# A helical minibinder at the strand surface of a lipoprotein carrier

The target is the outer-membrane lipoprotein carrier protein from Caloramator. Its binding site spans several strands and their adjoining loops, where aromatic and aliphatic side chains lie among polar and charged ones.

Target sequence: MKYRLLIVLLLVLILGCSKKTEYDNAKAKLEKLKSYEALVEVDIYGNKGVSHYKTQQFFMEPNLIRIETISPSFLKGKILIFDGNKYYIFHPIINQKYSIEKVKDDDAFIFMGIIDKRIFLTQDAKYSYKKIDEKEYISIKVNLEESSPYRKYAEIYVDKETLLPKILVLYDDKENLRVNINFTEFKYNKAIDDKLFKGI

The starting binder, of 88 residues: MSEEDEKEVEELLDKIFKRLAKIDENGGKNDSKKEKKAMRLSLLYDGVQEVAEIVLGETLDEKTLKKVAKELVDEFMEYLEKLEKKKK

The predicted pose of the binder on its target:
């Protein structure tokens, strides 16, 4: 009886730790993220409908960003680059490139749909398990400090098996869905040519 | 359009205005007139599309975007002229 109870307690501890271990593994995967490439489907929820965009993202720490618009077709080839100091933009409607300085009031990278691992690694982050279409994800939800009421919360859904980001959601201060971002072809820590982050 | 939507659009317009002011400040001595025009047009097209996302929940096609942006240019310039006169 004493040894059977000890074995059962050990099994319960092992089973209980599996959920905490999954969160700790997801957190560790985010901590080790140094770069990524991804195809991204962006849905922006307005009053009367949803705006749809496709982009390709390139990110390299600490803050190098490239976003290429794939759709709609008349915006195809729009490029936004942050090289650590300036933004460089090529706008296909104008067929012109230009640069602008980063200002303090500019939107944080999370509002452009870039995964900012630092906000999801805070002690204020709340994790849970959530189902979408009968698939369970690890969800990490945070309050966005220094944000507008229209983009107040962020939630990242991490695939339980791969531990890769799958969905990023931005909510307003009433927790209404405002932006939904699906990541496909997520390339975790793949080497990226530094030239992709240089202005043209 | 709800009161919340009006506030969101107003805040978006304030952000666009701050970016436009930065073009003049950062544009300094060496930026070409062509580059400054491209920056302003880009901000206008992107701003109009963002307003359409909020108000209509759709992405305007290129022809409609250019038409709406052209109509709004006059309103933005008139607003900026009023601000400039008040500060004098």
């Amino acid at each position: 009886m004493k040894y059977r109870l000890l074995i059962v307690l050990l099994l319960v501890l092992i089973l209980g730790c599996s959920k905490k271990t999954e969160y700790d593994n997801a957190k560790a995967k985010l901590e080790k993220l140094k770069s990524y490439e991804a195809l991204v489907e962006v849905d922006i929820y307005g009053n009367k409908g949803v705006s749809h965009y496709k982009t390709q993202q390139f990110f390299m720490e600490p803050n190098l960003i490239r976003i290429e618009t794939i759709s709609p077709s008349f915006l195809k080839g729009k490029i936004l680059i942050f090289d650590g100091n300036k933004y460089y933009i090529f706008h296909p409607i104008i067929n012109q490139k230009y640069s602008i300085e980063k200002v303090k009031d500019d939107d944080a990278f999370i509002f452009m749909g870039i995964i900012d691992k630092r906000i999801f690694l805070t002690q204020d982050a709340k994790y849970s398990y959530k189902k979408i279409d009968e698939k369970e994800y690890i969800s990490i939800k945070v309050n966005l400090e220094e944000s507008s009421p229209y983009r107040k919360y962020a939630e990242i859904y991490v695939d339980k098996e791969t531990l890769l980001p799958k969905i990023l959601v931005l909510y307003d201060d009433k927790e209404n869905l405002r932006v939904n971002i699906n990541f496909t072809e997520f390339k975790y820590n793949k080497a990226i040519d530094d030239k992709l982050f240089k202005g043209i | 359009m709800s009161e919340e939507d009006e506030k969101e659009v107003e805040e978006l317009l304030d952000k666009i205005f701050k970016r436009l002011a930065k073009i003049d400040e950062n544009g300094g001595k060496n930026d070409s007139k062509k580059e400054k025009k491209a920056m302003r047009l880009s901000l206008l097209y992107d701003g109009v599309q963002e307003v359409a996302e909020i108000v209509l929940g759709e992405t305007l096609d290129e022809k409609t975007l250019k038409k709406v942006a052209k109509e709004l240019v006059d309103e933005f310039m008139e607003y900026l002229e009023k601000l400039e006169k008040k500060k004098k």

All structures here are computed, and all outcomes are judged from the modelled interface rather than measured. Each variant is made from and compared with the incumbent, the best design so far. Replacements are always in the binder.

## 1. L43F

With L43F, the predicted affinity for the target falls. L43, in helix 2, has no persistent target contact, and the phenylalanine variant cannot be placed reliably. The contacts do not explain the loss.

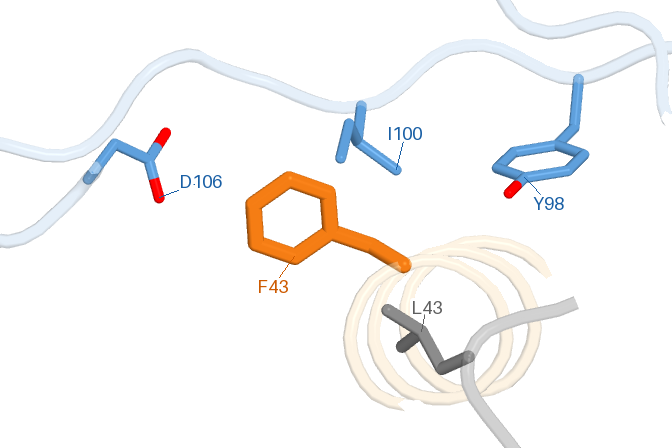
L43F overlaid on the incumbent's pose, with the old side chain gray, the new one orange, and target Y98, I100 and D106 blue. Dashes in these pictures mark polar contacts in a single prediction; the discussion ignores those that don't recur across predictions.

## 2. D31A

The computed effect of D31A is strongly unfavorable for binding. This loop aspartate has no steady partner on the target, yet removing its carboxylate leaves the binding mode uncertain, for no evident reason.

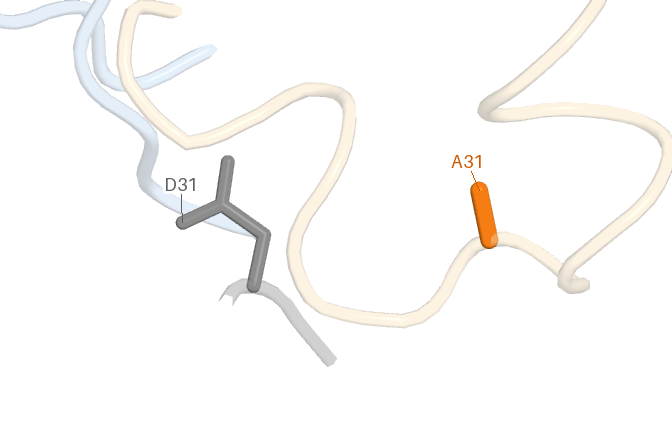
D31A overlaid on the incumbent's pose, with no target residue near enough to draw.

## 3. K34L

Once K34L is introduced, the design is predicted to bind much more weakly. K34, in helix 2, rests against target Q96, whereas the variant finds no dependable pose. Leucine may be a poor neighbor for that polar amide.

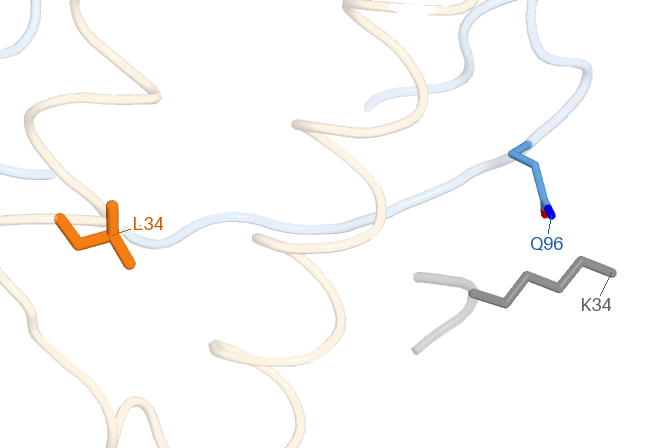
K34L beside target Q96, overlaid on the incumbent's pose.

## 4. K66R

With K66R, modelled affinity falls sharply. K66, in helix 3, only grazes target I93. Arginine keeps the charge but leaves the pose unresolved, a larger effect than so slight a contact explains.

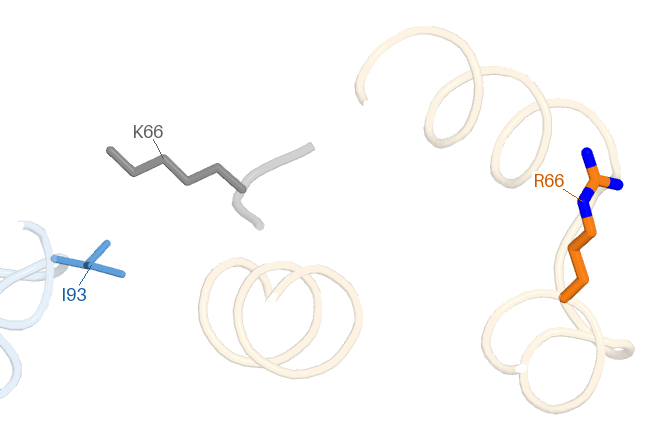
K66R beside target I93, overlaid on the incumbent's pose.

## 5. K15Y

The predicted effect of K15Y is favorable, and this variant becomes the incumbent. In helix 1, a salt bridge to target D107 gives way to a ring that brushes target S148.

Elsewhere, binder D5 switches from target N47 to a salt bridge with K48, and binder E8 trades packing on target Y150 for a hydrogen bond to N47. Binder I23 meets target I100, while binder E4 loses its salt bridge to target K174. The gain may owe more to this rearrangement than to the ring's own contact.

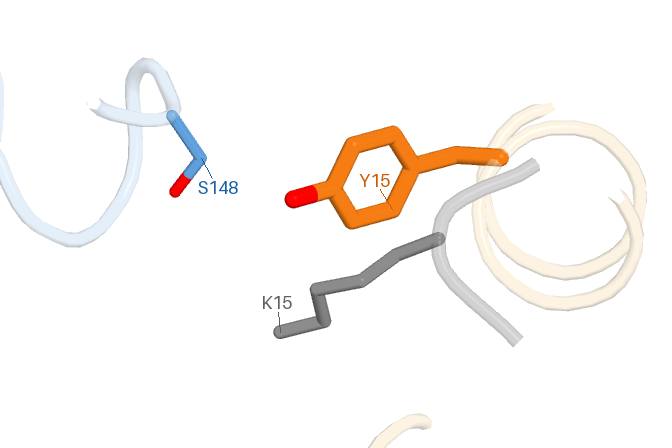
K15Y beside target S148, with the earlier binder overlaid on the new pose.

## 6. E58N

Once E58N is introduced, binding is expected to be far weaker. Loop residue E58 hydrogen-bonds to target S51 through its backbone, which asparagine could also do. That contact does not explain why the shorter, neutral side chain leaves the pose uncertain.

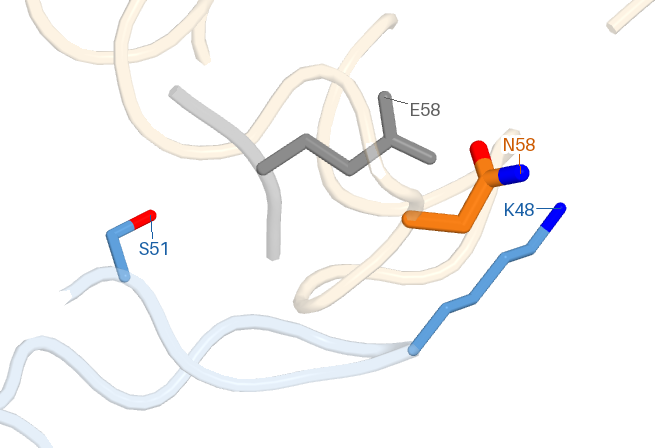
E58N near target K48 and S51, overlaid on the incumbent's pose.

## 7. E58D and E62I

With E58D and E62I, predicted affinity drops steeply, and no reliable complex emerges. The first shortens the loop residue next to target S51. The second puts a branched hydrocarbon in helix 3, where glutamate lies against target F74 and I93. Either could be responsible.

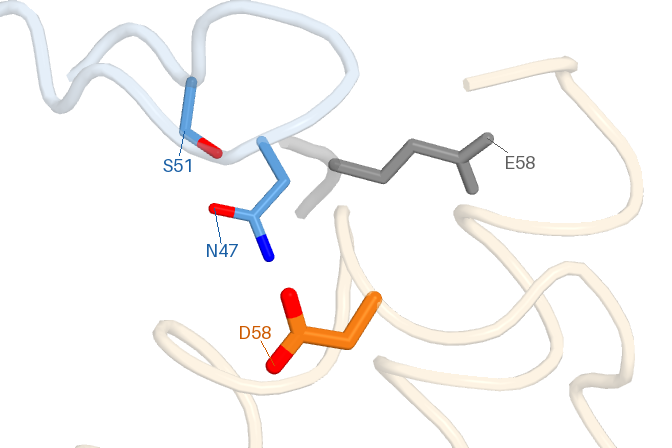
E58D near target N47 and S51, overlaid on the incumbent's pose.

## 8. T59S

The modelled effect of T59S is strongly unfavorable. This loop threonine hydrogen-bonds to target Y53 and nestles against Y53 and F74. Serine keeps the hydroxyl but yields no trustworthy pose, suggesting that the methyl group supplies packing or orients the bond.

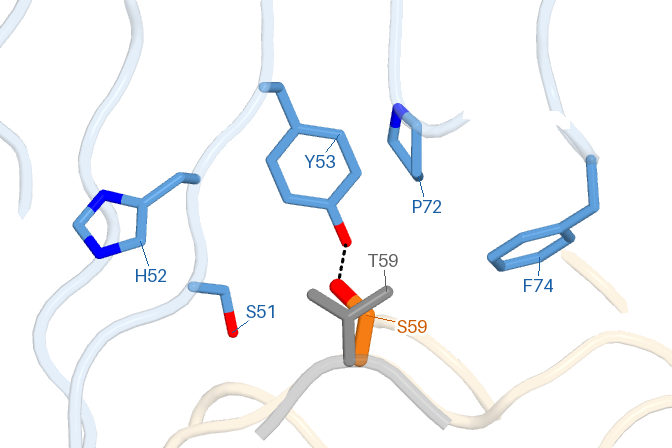
T59S among target S51, H52, Y53, P72 and F74.

## 9. A38R and V55E

Once A38R and V55E enter helix 2, the design is predicted to be a much weaker binder, with no settled placement. A38 sits against target Q96, and V55 skims target N47 and K48. Crowding by arginine or a misplaced glutamate charge is plausible, but the effects cannot be separated.

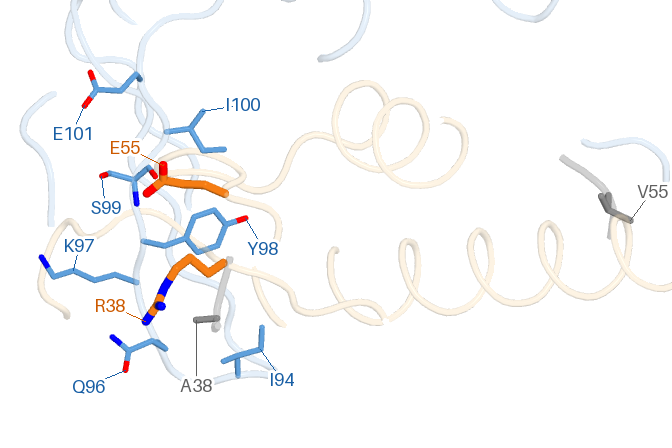
The A38R and V55E variant overlaid on the incumbent's pose, with target I94 and Q96 through E101.

## 10. Y45I

With Y45I, computed affinity rises, and the replacement joins K15Y in the incumbent. Tyrosine in helix 2 covers target H91, I93 and I94, while isoleucine retains H91 and I93. Binder Q49 gains a hydrogen bond to target Y53, and binder G28 and D31 lose theirs to target S99. A compact aliphatic group may fit this largely nonpolar patch better.

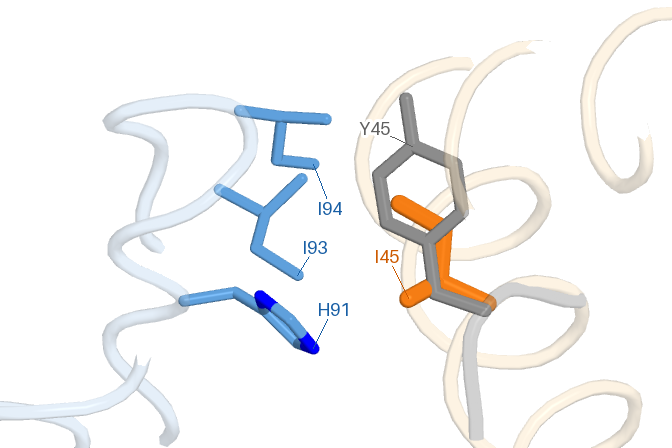
Y45I beside target H91, I93 and I94.

## 11. M39V and D61E

Together, M39V and D61E are strongly unfavorable for predicted binding. M39, in helix 2, spans target Y98 and I100, but valine reaches only Y98. Loop position 61 also loses its faint contact with target F74. Methionine's reach may matter, although the pair does not isolate it.

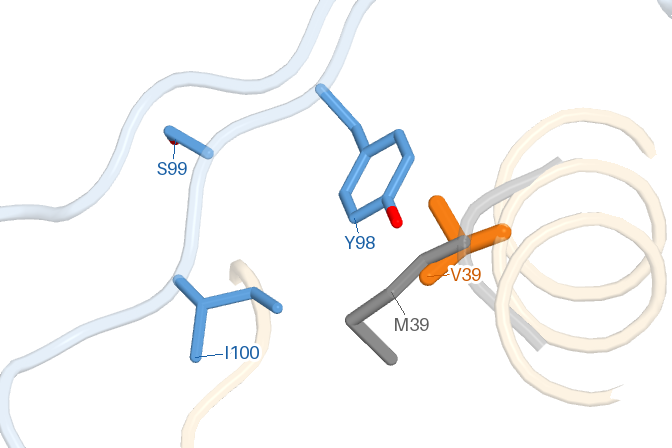
M39V beside target Y98, S99 and I100.

## 12. E62D

Once E62D is introduced, the design binds more weakly in the model. The shorter acid in helix 3 still touches target F74 and I93, but binder Q49 loses its hydrogen bond to target Y53. The cost may therefore be indirect.

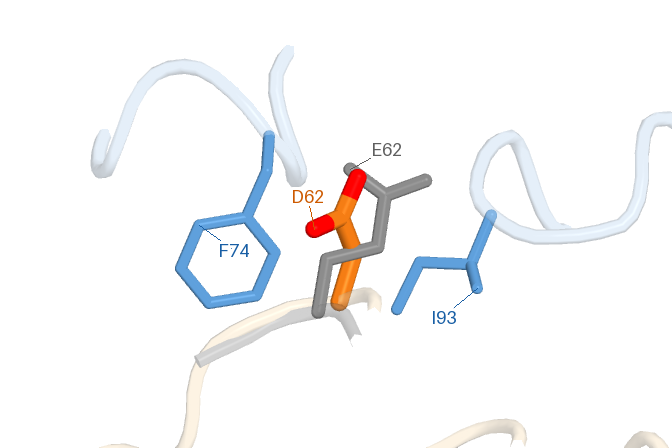
E62D beside target F74 and I93.

## 13. D46V

With D46V, predicted affinity falls greatly. D46, in helix 2, forms a salt bridge with target K78 and a hydrogen bond with H91. Valine can make neither and scarcely reaches target I89. The binder shifts, gaining contacts elsewhere but losing the packing of I23, A38 and M39 on target I100, Q96 and Y98, respectively. The carboxylate appears to hold the helix in register.

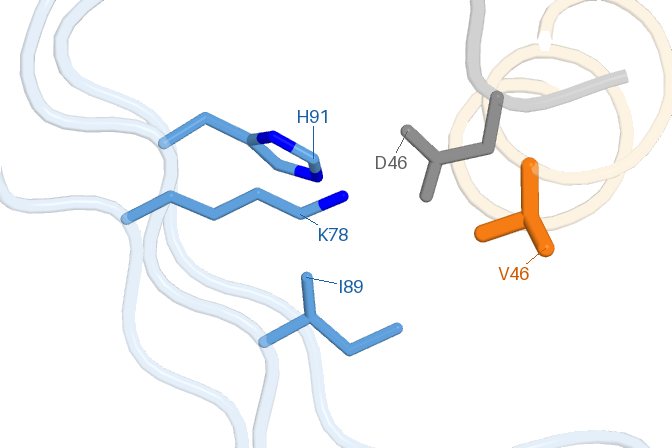
D46V among target K78, I89 and H91.

## 14. E8M and I45N

The computed effect of E8M with I45N is strongly unfavorable, and the pose becomes uncertain. Methionine cannot reproduce the hydrogen bonds from E8, in helix 1, to target N47 and Y150. Asparagine brings a polar amide to the packing site at target H91 and I93. Both may contribute.

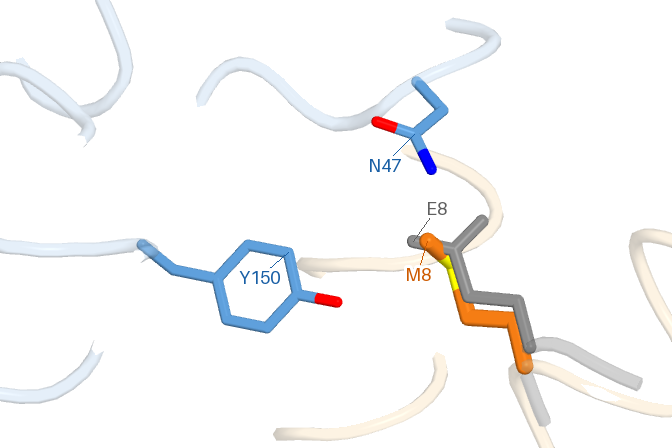
E8M beside target N47 and Y150.

## 15. I45V

Once I45V is introduced, predicted binding is much weaker. Valine contacts target I94 instead of H91 and I93, and the bond from binder Q49 to target Y53 disappears. Since tyrosine also ranks below isoleucine, this patch seems to select for size and shape as well as hydrophobicity.

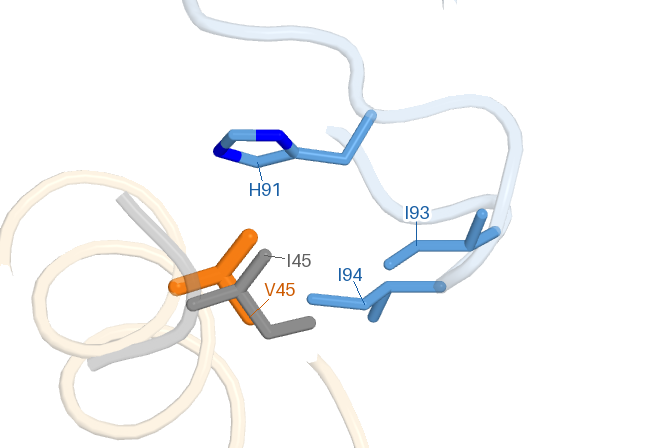
I45V beside target H91, I93 and I94.

## 16. D31A and I54Y

With D31A and I54Y, modelled affinity rises, and both pass into the incumbent. At the end of helix 2, Y54 preserves isoleucine's backbone hydrogen bond to target N47 and its packing on Y150, adding packing and a hydrogen bond with target R178. In the loop, alanine gives up a glancing contact with target S99.

Binder Y15 now lies against target Y150, and binder E53 turns from target I44 to S51, although binder E8 and Q49 lose hydrogen bonds to target Y150 and Y53. The new contacts at position 54 offer a plausible explanation, but I54Y is not tested alone.

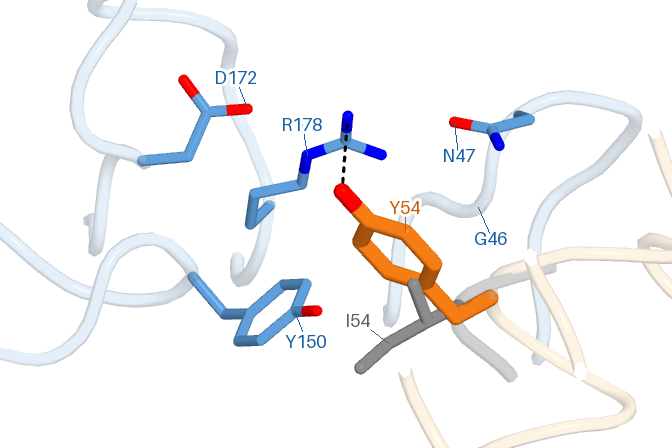
I54Y among target G46, N47, Y150, D172 and R178.

## 17. E35I and K66R

The predicted effect of E35I with K66R is strongly unfavorable, leaving no credible pose. E35, in helix 2, lightly touches target Y98 and S99, while K66 now rests on target I93. The result echoes K66R alone in variant 4, so the role of E35I remains open.

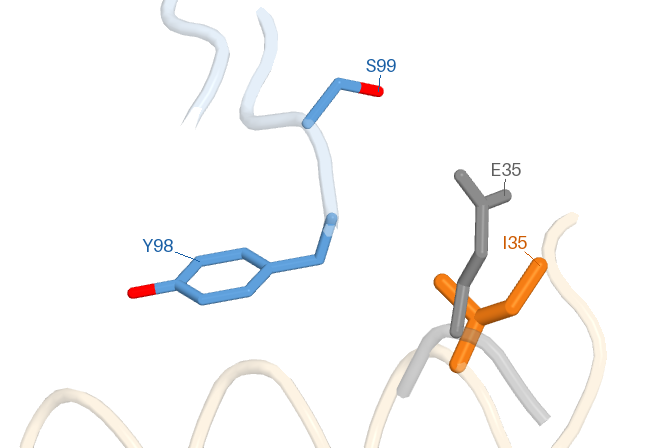
E35I near target Y98 and S99, overlaid on the incumbent's pose.

## 18. S42T

Once S42T is introduced, the design is expected to bind far more weakly. S42, in helix 2, fits against target H91 and Y98 and hydrogen-bonds to Y98. Threonine keeps the packing but loses the bond, perhaps because its methyl group turns the hydroxyl away.

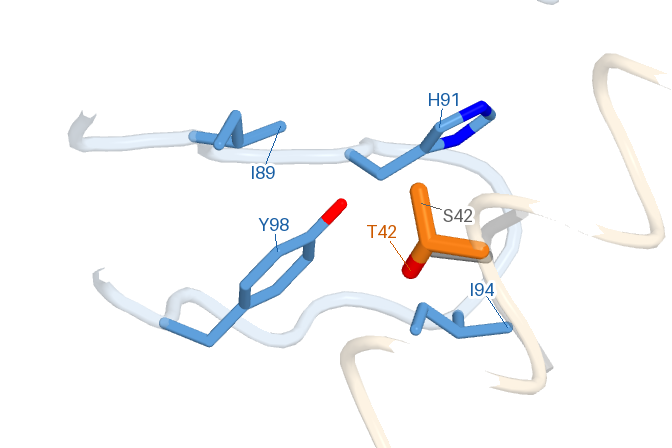
S42T among target I89, H91, I94 and Y98.

## What the target asks of a binder

The best design is variant 16, carrying K15Y, D31A, Y45I and I54Y. Its predicted binding ranks far above that of the start, and its interface is modelled with confidence.

Final sequence: MSEEDEKEVEELLDYIFKRLAKIDENGGKNASKKEKKAMRLSLLIDGVQEVAEYVLGETLDEKTLKKVAKELVDEFMEYLEKLEKKKK

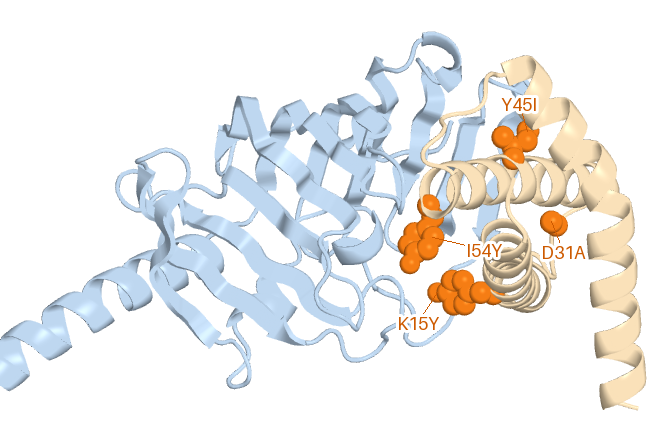
The final complex, with the target pale blue, the binder pale orange and the replaced side chains as orange spheres.

Helix 2 carries the center of the interface. There the predictions favor aspartate at 46 for target K78 and H91, a small hydroxyl at 42 for target Y98, and isoleucine at 45 for target I93. Paired replacements lend more tentative support to methionine at 39, alanine at 38, and tyrosine at 54 against target Y150 and R178. On the flanks, the predictions favor tyrosine at 15 near target S148 and Y150, and threonine at 59 and glutamate at 62 against target F74.

They disfavor a hydrocarbon in place of binder D46 or K34, phenylalanine at 43 and asparagine at 58. They also argue against treating conservative replacements as safe: S42T, I45V, T59S, E62D and K66R all preserve chemical class, and all lower predicted affinity.